The starting design is an antibody Fv that sits against a largely helical patch of a RidA family protein from Pseudomonadota. Nothing here has been assayed: the structures and all effects on binding are a model's predictions.

Target: MNKQHSTGIAEHVGRYADAVEAPAGSRWLYTAGTPGMRADGTLPSDITGQTELAWSNIMTALDKAGMTAADIVKMTHYLVNPADLAACVAVRSRVLGELRPASMLMVVAALPRPDFLVEVEVVAARAAT

Starting design: VH: QVQLVQSGAEVKKPGASVKVSCKGSGYIIKDYFTHWVRQAPGQRLEWIGEISPKFRTRKYNQKFKGRVTLTVDISASTAYMELSSLRSEDTAVYYCARELRIGPHVFFDIWGQGTLVTVSS VL: DVVMTQSPLSLPVTPGEPASISCRSSQSLENGLVVAQLNWYLQKPGQSPQLLIYGVSNRASGVPDRFSGSGSGTDFTLKISRVEAEDVGVYYCMQMNHSPYTFGQGTKVEIK

Predicted structure:
Amino acid sequence: MNKQHSTGIAEHVGRYADAVEAPAGSRWLYTAGTPGMRADGTLPSDITGQTELAWSNIMTALDKAGMTAADIVKMTHYLVNPADLAACVAVRSRVLGELRPASMLMVVAALPRPDFLVEVEVVAARAAT
Amino acid sequence: QVQLVQSGAEVKKPGASVKVSCKGSGYIIKDYFTHWVRQAPGQRLEWIGEISPKFRTRKYNQKFKGRVTLTVDISASTAYMELSSLRSEDTAVYYCARELRIGPHVFFDIWGQGTLVTVSS
Amino acid sequence: DVVMTQSPLSLPVTPGEPASISCRSSQSLENGLVVAQLNWYLQKPGQSPQLLIYGVSNRASGVPDRFSGSGSGTDFTLKISRVEAEDVGVYYCMQMNHSPYTFGQGTKVEIK
């Protein structure tokens, strides 16, 4: 089972763990940078819609690997507009509920396409059995 | 027009189960959280739980965990709440509601008409 | 659980007069990038609840501008600038920041 560790910092910043340790012998899943894109290649125009789809796409990847959101050890969110941070966090909170992966959230100069408002990547680990 | 239509009133004995349906029209049910809320006579509204087919998540108020099951039949555009091991204090009007999100804000924009469940011996 | 406490619980008003309803949470509904998910619902006699205000201060579509919401942290207020006969019912505040999501006791607004 993945173990959370506190440094006392996250409690002042947001709803995530300072660190998460996976057990020895775990199997791992790494997603690519995942945009809020539908299967037909289209995207919602707004940050909330794109963040929801990015997470839906991540849930699909986890499901195909026989994993759930509870197996996420690390998540990273990349945005292009600081004004979008609160909406992105709100979606993340609704999707993850009580789960607390380690987290990075940053605003970058650009993403690979100008219509991407956000990309999300996760690392997941599940004990081998 | 977006609306939620619930199944009719039910009378049950203690120990039985009830399954309330909530049919959504005018929107794609799989894309939204559906919530369930109840109101016992003269009491405040009480949140029971939520379900999201999009995210494959269910969350229950701990008070009801073990007795409540939430499901969605996407092809029928219908959410269901099943409450088992009924007690007299479960007598209430049960509502479904759709969660809408605008920017960082979430709220229930549309409610079903309510379903009275009466539990009596 | 976060306890939501409304005041007053009963509010008889004369038509055309203002009304004010307080809602307090047992812990803060905001933190850093986490905004207050504080919503107001009206349950008219014999009806389902309907949304009035979301996110503390945003009027839902079709809600008259005589309704306004304000507040932060643990203290929130709904105001009706001039109460009309159609405004009777029970007003509930609700928080969606902390699971389980919780409602206030309700404030019954009625014409005296």

Residues are numbered sequentially along each chain, not by an antibody convention. Target R94 forms salt bridges with heavy-chain E50 and E99 and a hydrogen bond with light-chain Y101. Heavy-chain F33, R101 and V106 rest against it, and heavy-chain K59 and R101 bring their own positive charges close. Nearby, heavy-chain F55 lies against target E52, W55, S56 and V95, while light-chain L33 touches target L85 and V89.

Each mutant is made from and compared with the reference, the best design so far, which at first is the starting design.

What does heavy-chain F55R do in CDR-H2?

Result: The edit is predicted to weaken binding and is not kept. The phenylalanine ring covers a partly nonpolar surface formed by target E52, W55, S56 and V95. The mutant cannot be placed reliably, so the arginine's contacts are unknown, but a flexible, charged side chain is probably a poor substitute for that ring.

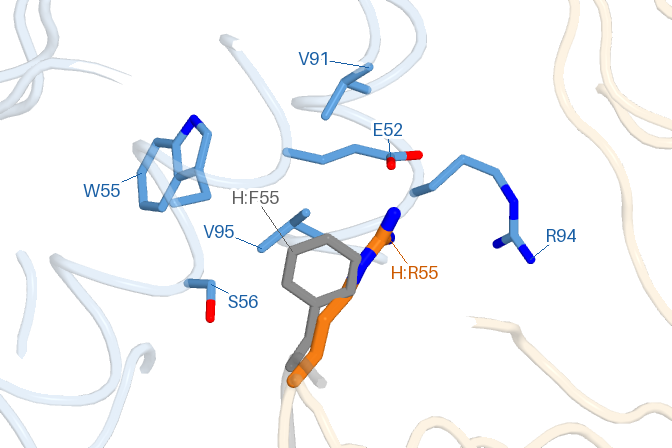
Heavy-chain F55R, laid onto the reference's pose, with the old side chain gray, the new one orange and target residues including E52, W55, S56 and V95 blue. Each close-up shows one of several predicted models, with close polar atoms joined by dashes; the description keeps to bonds found in a majority of the models.

How does heavy-chain K59R, in the same loop, fare?

Result: Predicted affinity rises, and this mutant becomes the reference. Like the lysine, the arginine sits near the positive charge of target R94, but it also hydrogen-bonds to the backbone of target R94 and V95 and touches G97. Its broad guanidinium group probably reaches backbone oxygens more readily than lysine's amine. Elsewhere, heavy-chain R56 gains a hydrogen bond to target T60, and light-chain V34 and S99 engage target R15 and E98, respectively.

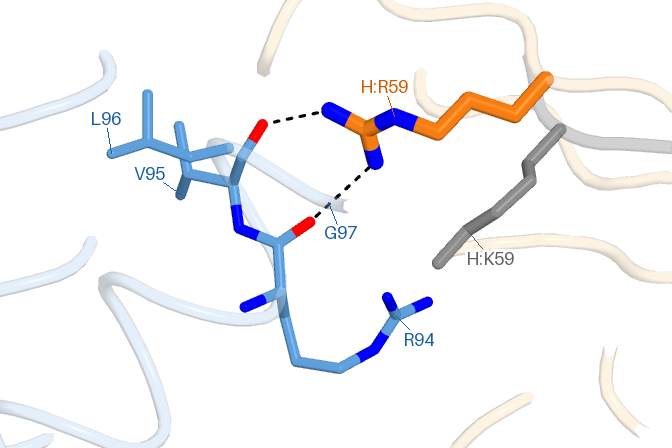
Heavy-chain K59R beside target R94, V95, L96 and G97.

What happens when heavy-chain P104E and V106W enter CDR-H3 together?

Result: The pair is favored by the calculation, and both edits carry forward. The glutamate touches target A86, as the proline does, while the tryptophan extends the valine's contact with target R94 to A90. Heavy-chain H35 gains a hydrogen bond to target R94, although heavy-chain R59 and R101 lose some packing. A larger ring surface or a loop freed of proline's constraint could help, but this mutant cannot separate the two.

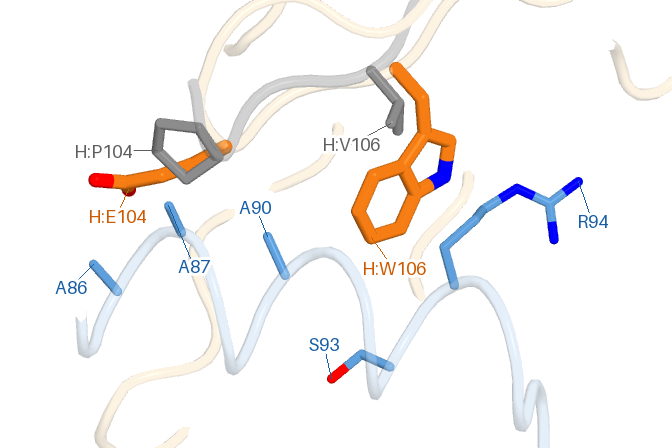
Heavy-chain P104E and V106W with target A86, A87, A90, S93 and R94.

Does heavy-chain W106Y, exchanging one aromatic residue for another, make a difference?

Result: It is predicted to be neutral, so the tryptophan stays. Tyrosine lies against the same target residues, A90 and R94, which suggests that either ring fits. Small shifts elsewhere go both ways: heavy-chain R101 regains target T48, while heavy-chain K54 and E104 lose packing against target E52 and A86.

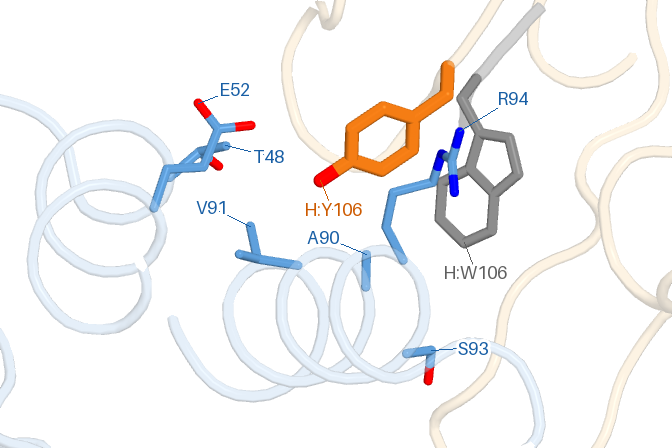
Heavy-chain W106Y near target A90, V91, S93 and R94.

What follows from heavy-chain E99Y, at the base of CDR-H3?

Result: Predicted affinity falls sharply, and the reference stands. The glutamate both rests against target R94 and forms a salt bridge with it. Tyrosine removes the negative charge and adds bulk in closely surrounded space. Either could account for the loss, since the model gives no dependable arrangement for the mutant.

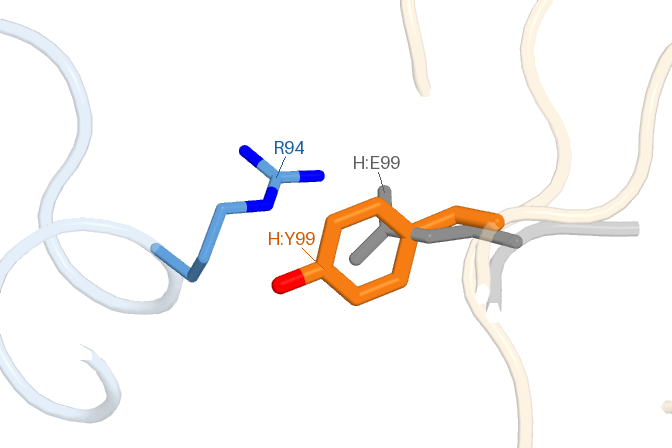
Heavy-chain E99Y next to target R94.

In CDR-L3, what is the effect of light-chain H98E?

Result: Predicted binding is about the same, and the edit is not adopted. The histidine's hydrogen bond to target R15 becomes a salt bridge. Light-chain N31 gains a hydrogen bond to the backbone of target E11, but light-chain N97 loses its backbone bond to target R15. The new charge pair may simply trade one set of polar contacts for another of similar worth.

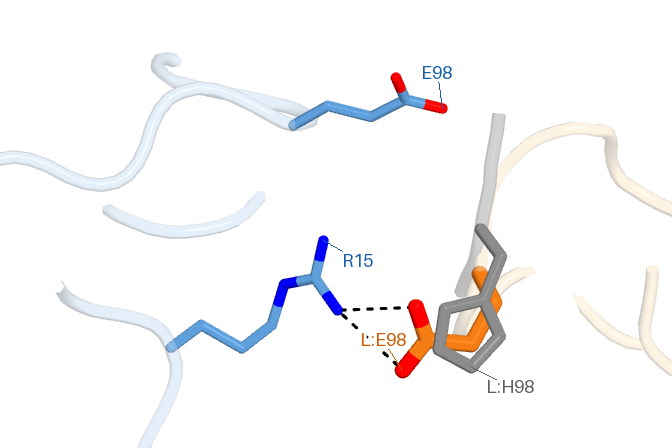
Light-chain H98E with the target's R15 and E98.

Back in CDR-H2, how does heavy-chain T57L compare?

Result: It is predicted to strengthen binding and joins the reference. Threonine only grazes target V95, whereas the longer, nonpolar leucine settles against it. Better cover for this hydrophobic side chain is a likely reason for the gain. Heavy-chain R56 and E104 also pick up packing against target T60 and A90, while heavy-chain H35 loses its hydrogen bond to target R94.

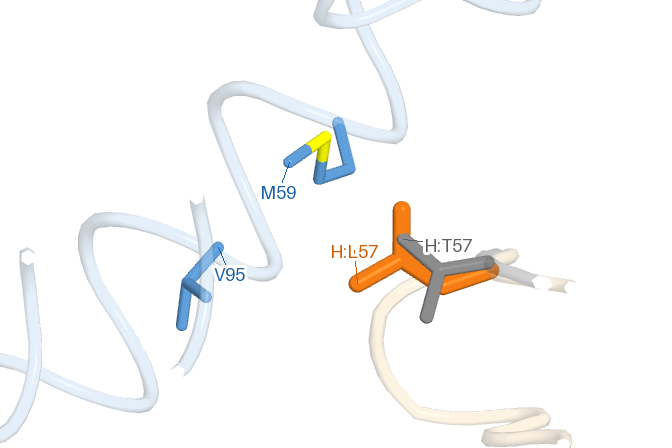
Heavy-chain T57L alongside target M59 and V95.

What does light-chain N97Y change in CDR-L3?

Result: The calculation shows no clear preference, so the asparagine remains. Both residues hydrogen-bond to target R15 through their backbone, which needs no particular side chain. The tyrosine also leans against that arginine, but the added contact brings no evident benefit.

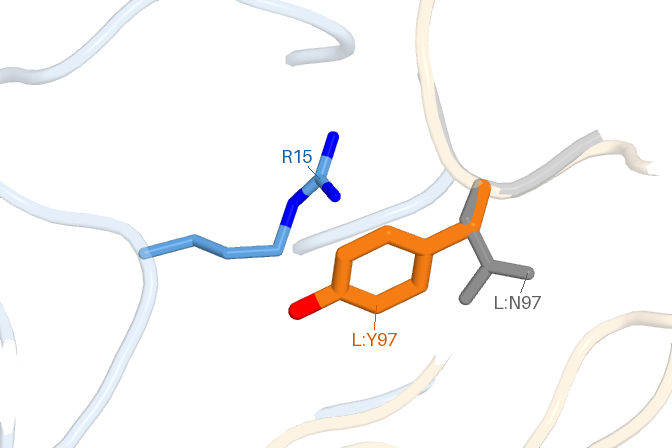
Light-chain N97Y beside target R15.

How does the calculation treat heavy-chain R101M in CDR-H3?

Result: The predicted effect is positive, making this the new reference. The arginine forms a salt bridge with target E52, but also holds a positive charge near target R94. Methionine gives up the bridge and lies against target V91 and R94, while heavy-chain E104 slips away from target A90. Relief of repulsion, together with nonpolar packing, plausibly outweighs the lost charge pair.

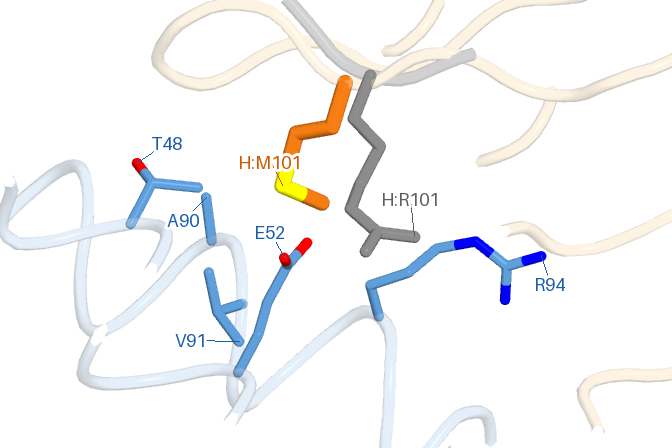
Heavy-chain R101M among target T48, E52, A90, V91 and R94.

What if heavy-chain W106V restores the starting residue at that position?

Result: Predicted affinity hardly moves, and the reference keeps its tryptophan. Valine still touches target R94 but no longer reaches A90. Among other shifts, heavy-chain L57 meets target M59, and the backbone of heavy-chain G103 bonds to target T48. The large ring seems dispensable in this setting. That hints at a role for heavy-chain P104E in the earlier pair, though that edit is never tested alone.

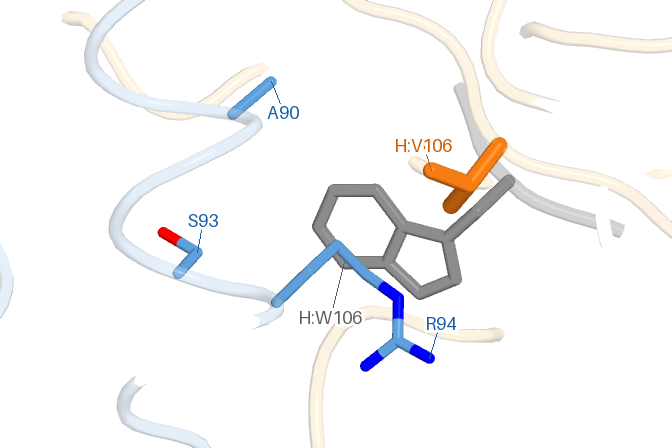
Heavy-chain W106V facing target A90, S93 and R94.

What comes of combining heavy-chain F55S and R59N in CDR-H2?

Result: The pair is predicted to be strongly deleterious, and neither edit is kept. In the reference, the phenylalanine covers the patch around target W55 and V95, and the arginine bonds to the backbone of target V95 and L96. Both replacements are shorter and may fail to reach those partners. The mutant's placement is uncertain, and the loss cannot be divided between the edits.

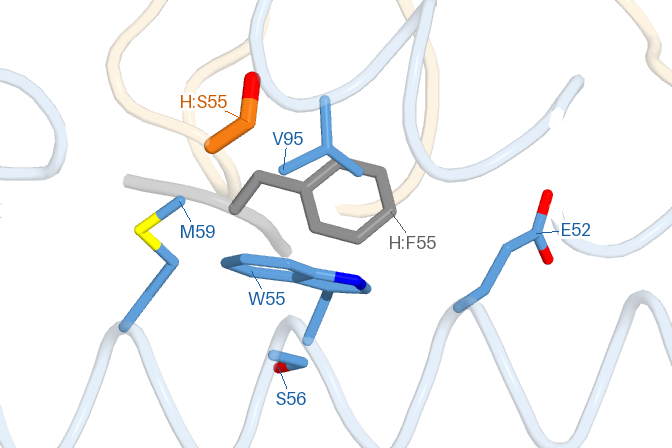
Heavy-chain F55S with target E52, W55, S56, M59 and V95.

With heavy-chain L57 and M101 now present, how does heavy-chain W106Y behave?

Result: The predicted effect is again neutral, leaving the reference unchanged. Tyrosine preserves the contacts with target A90 and R94, while heavy-chain L57 reaches target M59 and heavy-chain R59 adds a bond to the backbone of target R94. Tryptophan, tyrosine and valine all touch that arginine, which may be all this position requires.

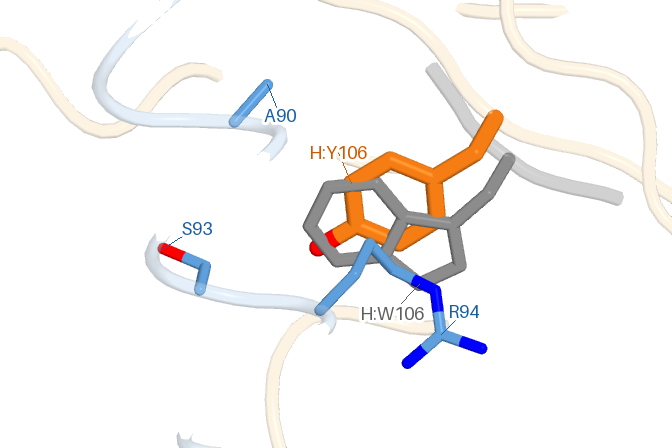
Heavy-chain W106Y against target A90, S93 and R94.

What happens when heavy-chain R59K brings back the lysine?

Result: The edit is disfavored by the calculation, so the arginine stays. Lysine merely brushes target G97 and makes none of the arginine's hydrogen bonds to the backbone of target V95 and L96. Light-chain N97 and S99 also lose their hold on target R15 and E98. Since both residues are positive, the preference for arginine, now seen in both directions, probably reflects reach and hydrogen-bonding geometry.

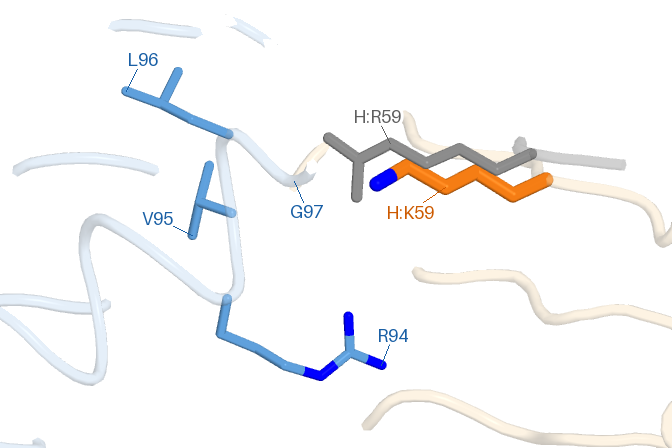
Heavy-chain R59K near target R94, V95, L96 and G97.

How do heavy-chain F33K in CDR-H1 and light-chain L33T in CDR-L1 fare together?

Result: They are predicted to weaken binding greatly and are set aside. In the reference, the phenylalanine rests on target R94 and the leucine on target V89. Lysine could put a like charge beside the arginine, and threonine offers less nonpolar surface to the valine. These remain inferences, because the mutant has no trustworthy modelled position and neither edit is tried separately.

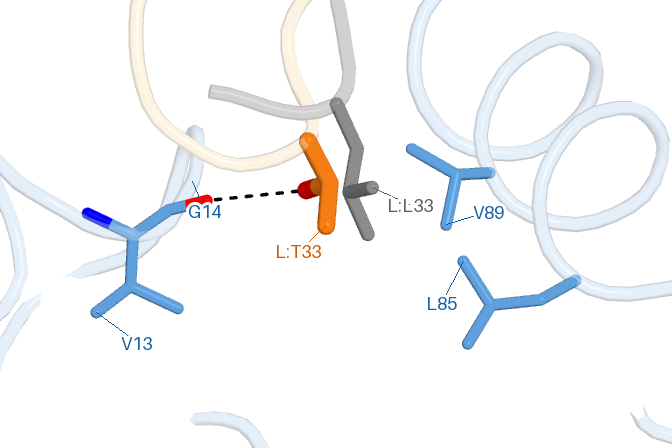
Light-chain L33T with target V13, G14, L85 and V89.

What does heavy-chain R56L do in CDR-H2?

Result: Predicted affinity stays level, and the reference is retained. The arginine lies along target M59, T60 and D63 and forms a salt bridge with the aspartate. Leucine keeps only the packing against target D63, while neighboring heavy-chain L57 takes up target M59. The bridge may add little net benefit, as is common when water competes for surface charges.

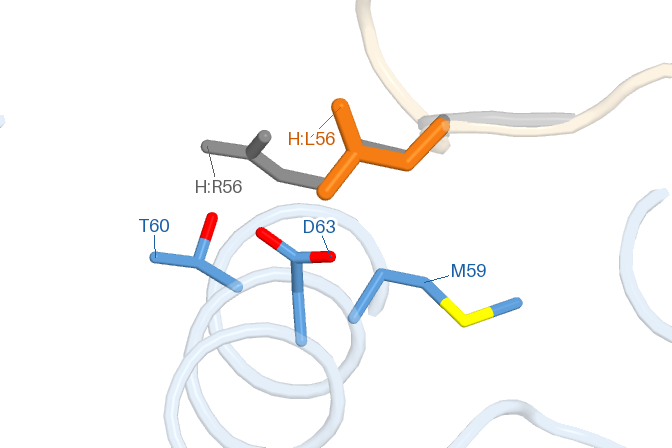
Heavy-chain R56L beside target M59, T60 and D63.

And how does heavy-chain K54L, in the same loop, compare?

Result: It is predicted to be neutral and is not carried forward. The lysine's salt bridge to target E52 disappears, but leucine keeps both the packing against target S56 and the backbone hydrogen bond to it. The charge at this position appears to be optional.

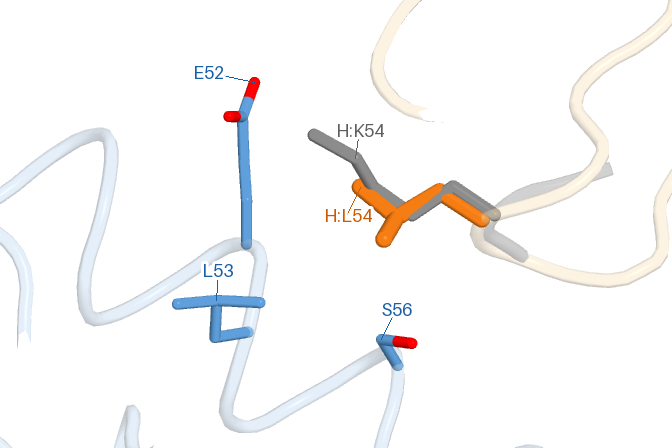
Heavy-chain K54L next to target E52, L53 and S56.

What is the effect of light-chain Y101E in CDR-L3?

Result: The predicted effect is negative, and the tyrosine stays. Tyrosine hydrogen-bonds to target R94, whereas glutamate finds no stable partner on the target despite its complementary charge. It is probably too short to span the gap. Heavy-chain R59 also loses its bond to the backbone of target V95, though heavy-chain M101 gains contact with target A90.

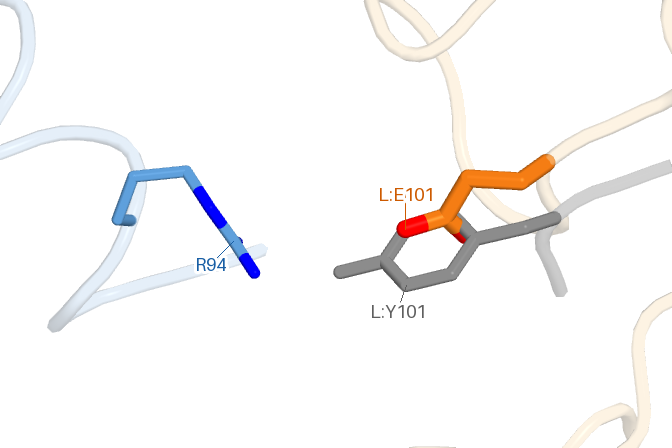
Light-chain Y101E with target R94.

The best design of the series carries heavy-chain T57L, K59R, R101M, P104E and V106W with an unchanged light chain. The calculation strongly favors it over the start, and its interface is modelled with confidence.

Final design: VH: QVQLVQSGAEVKKPGASVKVSCKGSGYIIKDYFTHWVRQAPGQRLEWIGEISPKFRLRRYNQKFKGRVTLTVDISASTAYMELSSLRSEDTAVYYCARELMIGEHWFFDIWGQGTLVTVSS VL: DVVMTQSPLSLPVTPGEPASISCRSSQSLENGLVVAQLNWYLQKPGQSPQLLIYGVSNRASGVPDRFSGSGSGTDFTLKISRVEAEDVGVYYCMQMNHSPYTFGQGTKVEIK

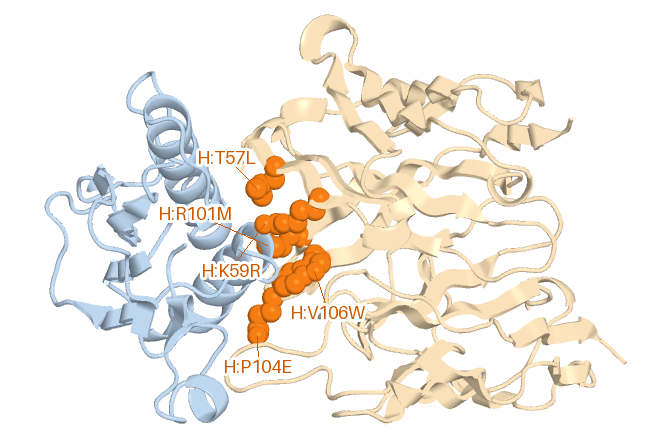
The whole final complex, with the target pale blue, the binder pale orange and the side chains that differ from the start as orange spheres.

The predictions favor a binder that surrounds target R94 with acids at heavy-chain 50 and 99, hydrogen-bonding partners at heavy-chain 35 and light-chain 101, and uncharged packing at heavy-chain 33, 101 and 106. Single edits support heavy-chain E99, heavy-chain M101 and light-chain Y101 most directly. Around target V95, the calculation prefers phenylalanine at heavy-chain 55, leucine at heavy-chain 57 and an arginine at heavy-chain 59 that reaches the target's backbone.

There is more latitude at heavy-chain 54, 56 and 106 and light-chain 97 and 98, where the single edits tried leave predicted binding about the same, even when a salt bridge comes or goes. The predictions argue against replacing the acid at heavy-chain 99 with a bulky ring, swapping the aromatic residues at heavy-chain 55 or light-chain 101 for charged ones, and placing positive charge beside target R94 without backbone hydrogen bonds to offset it.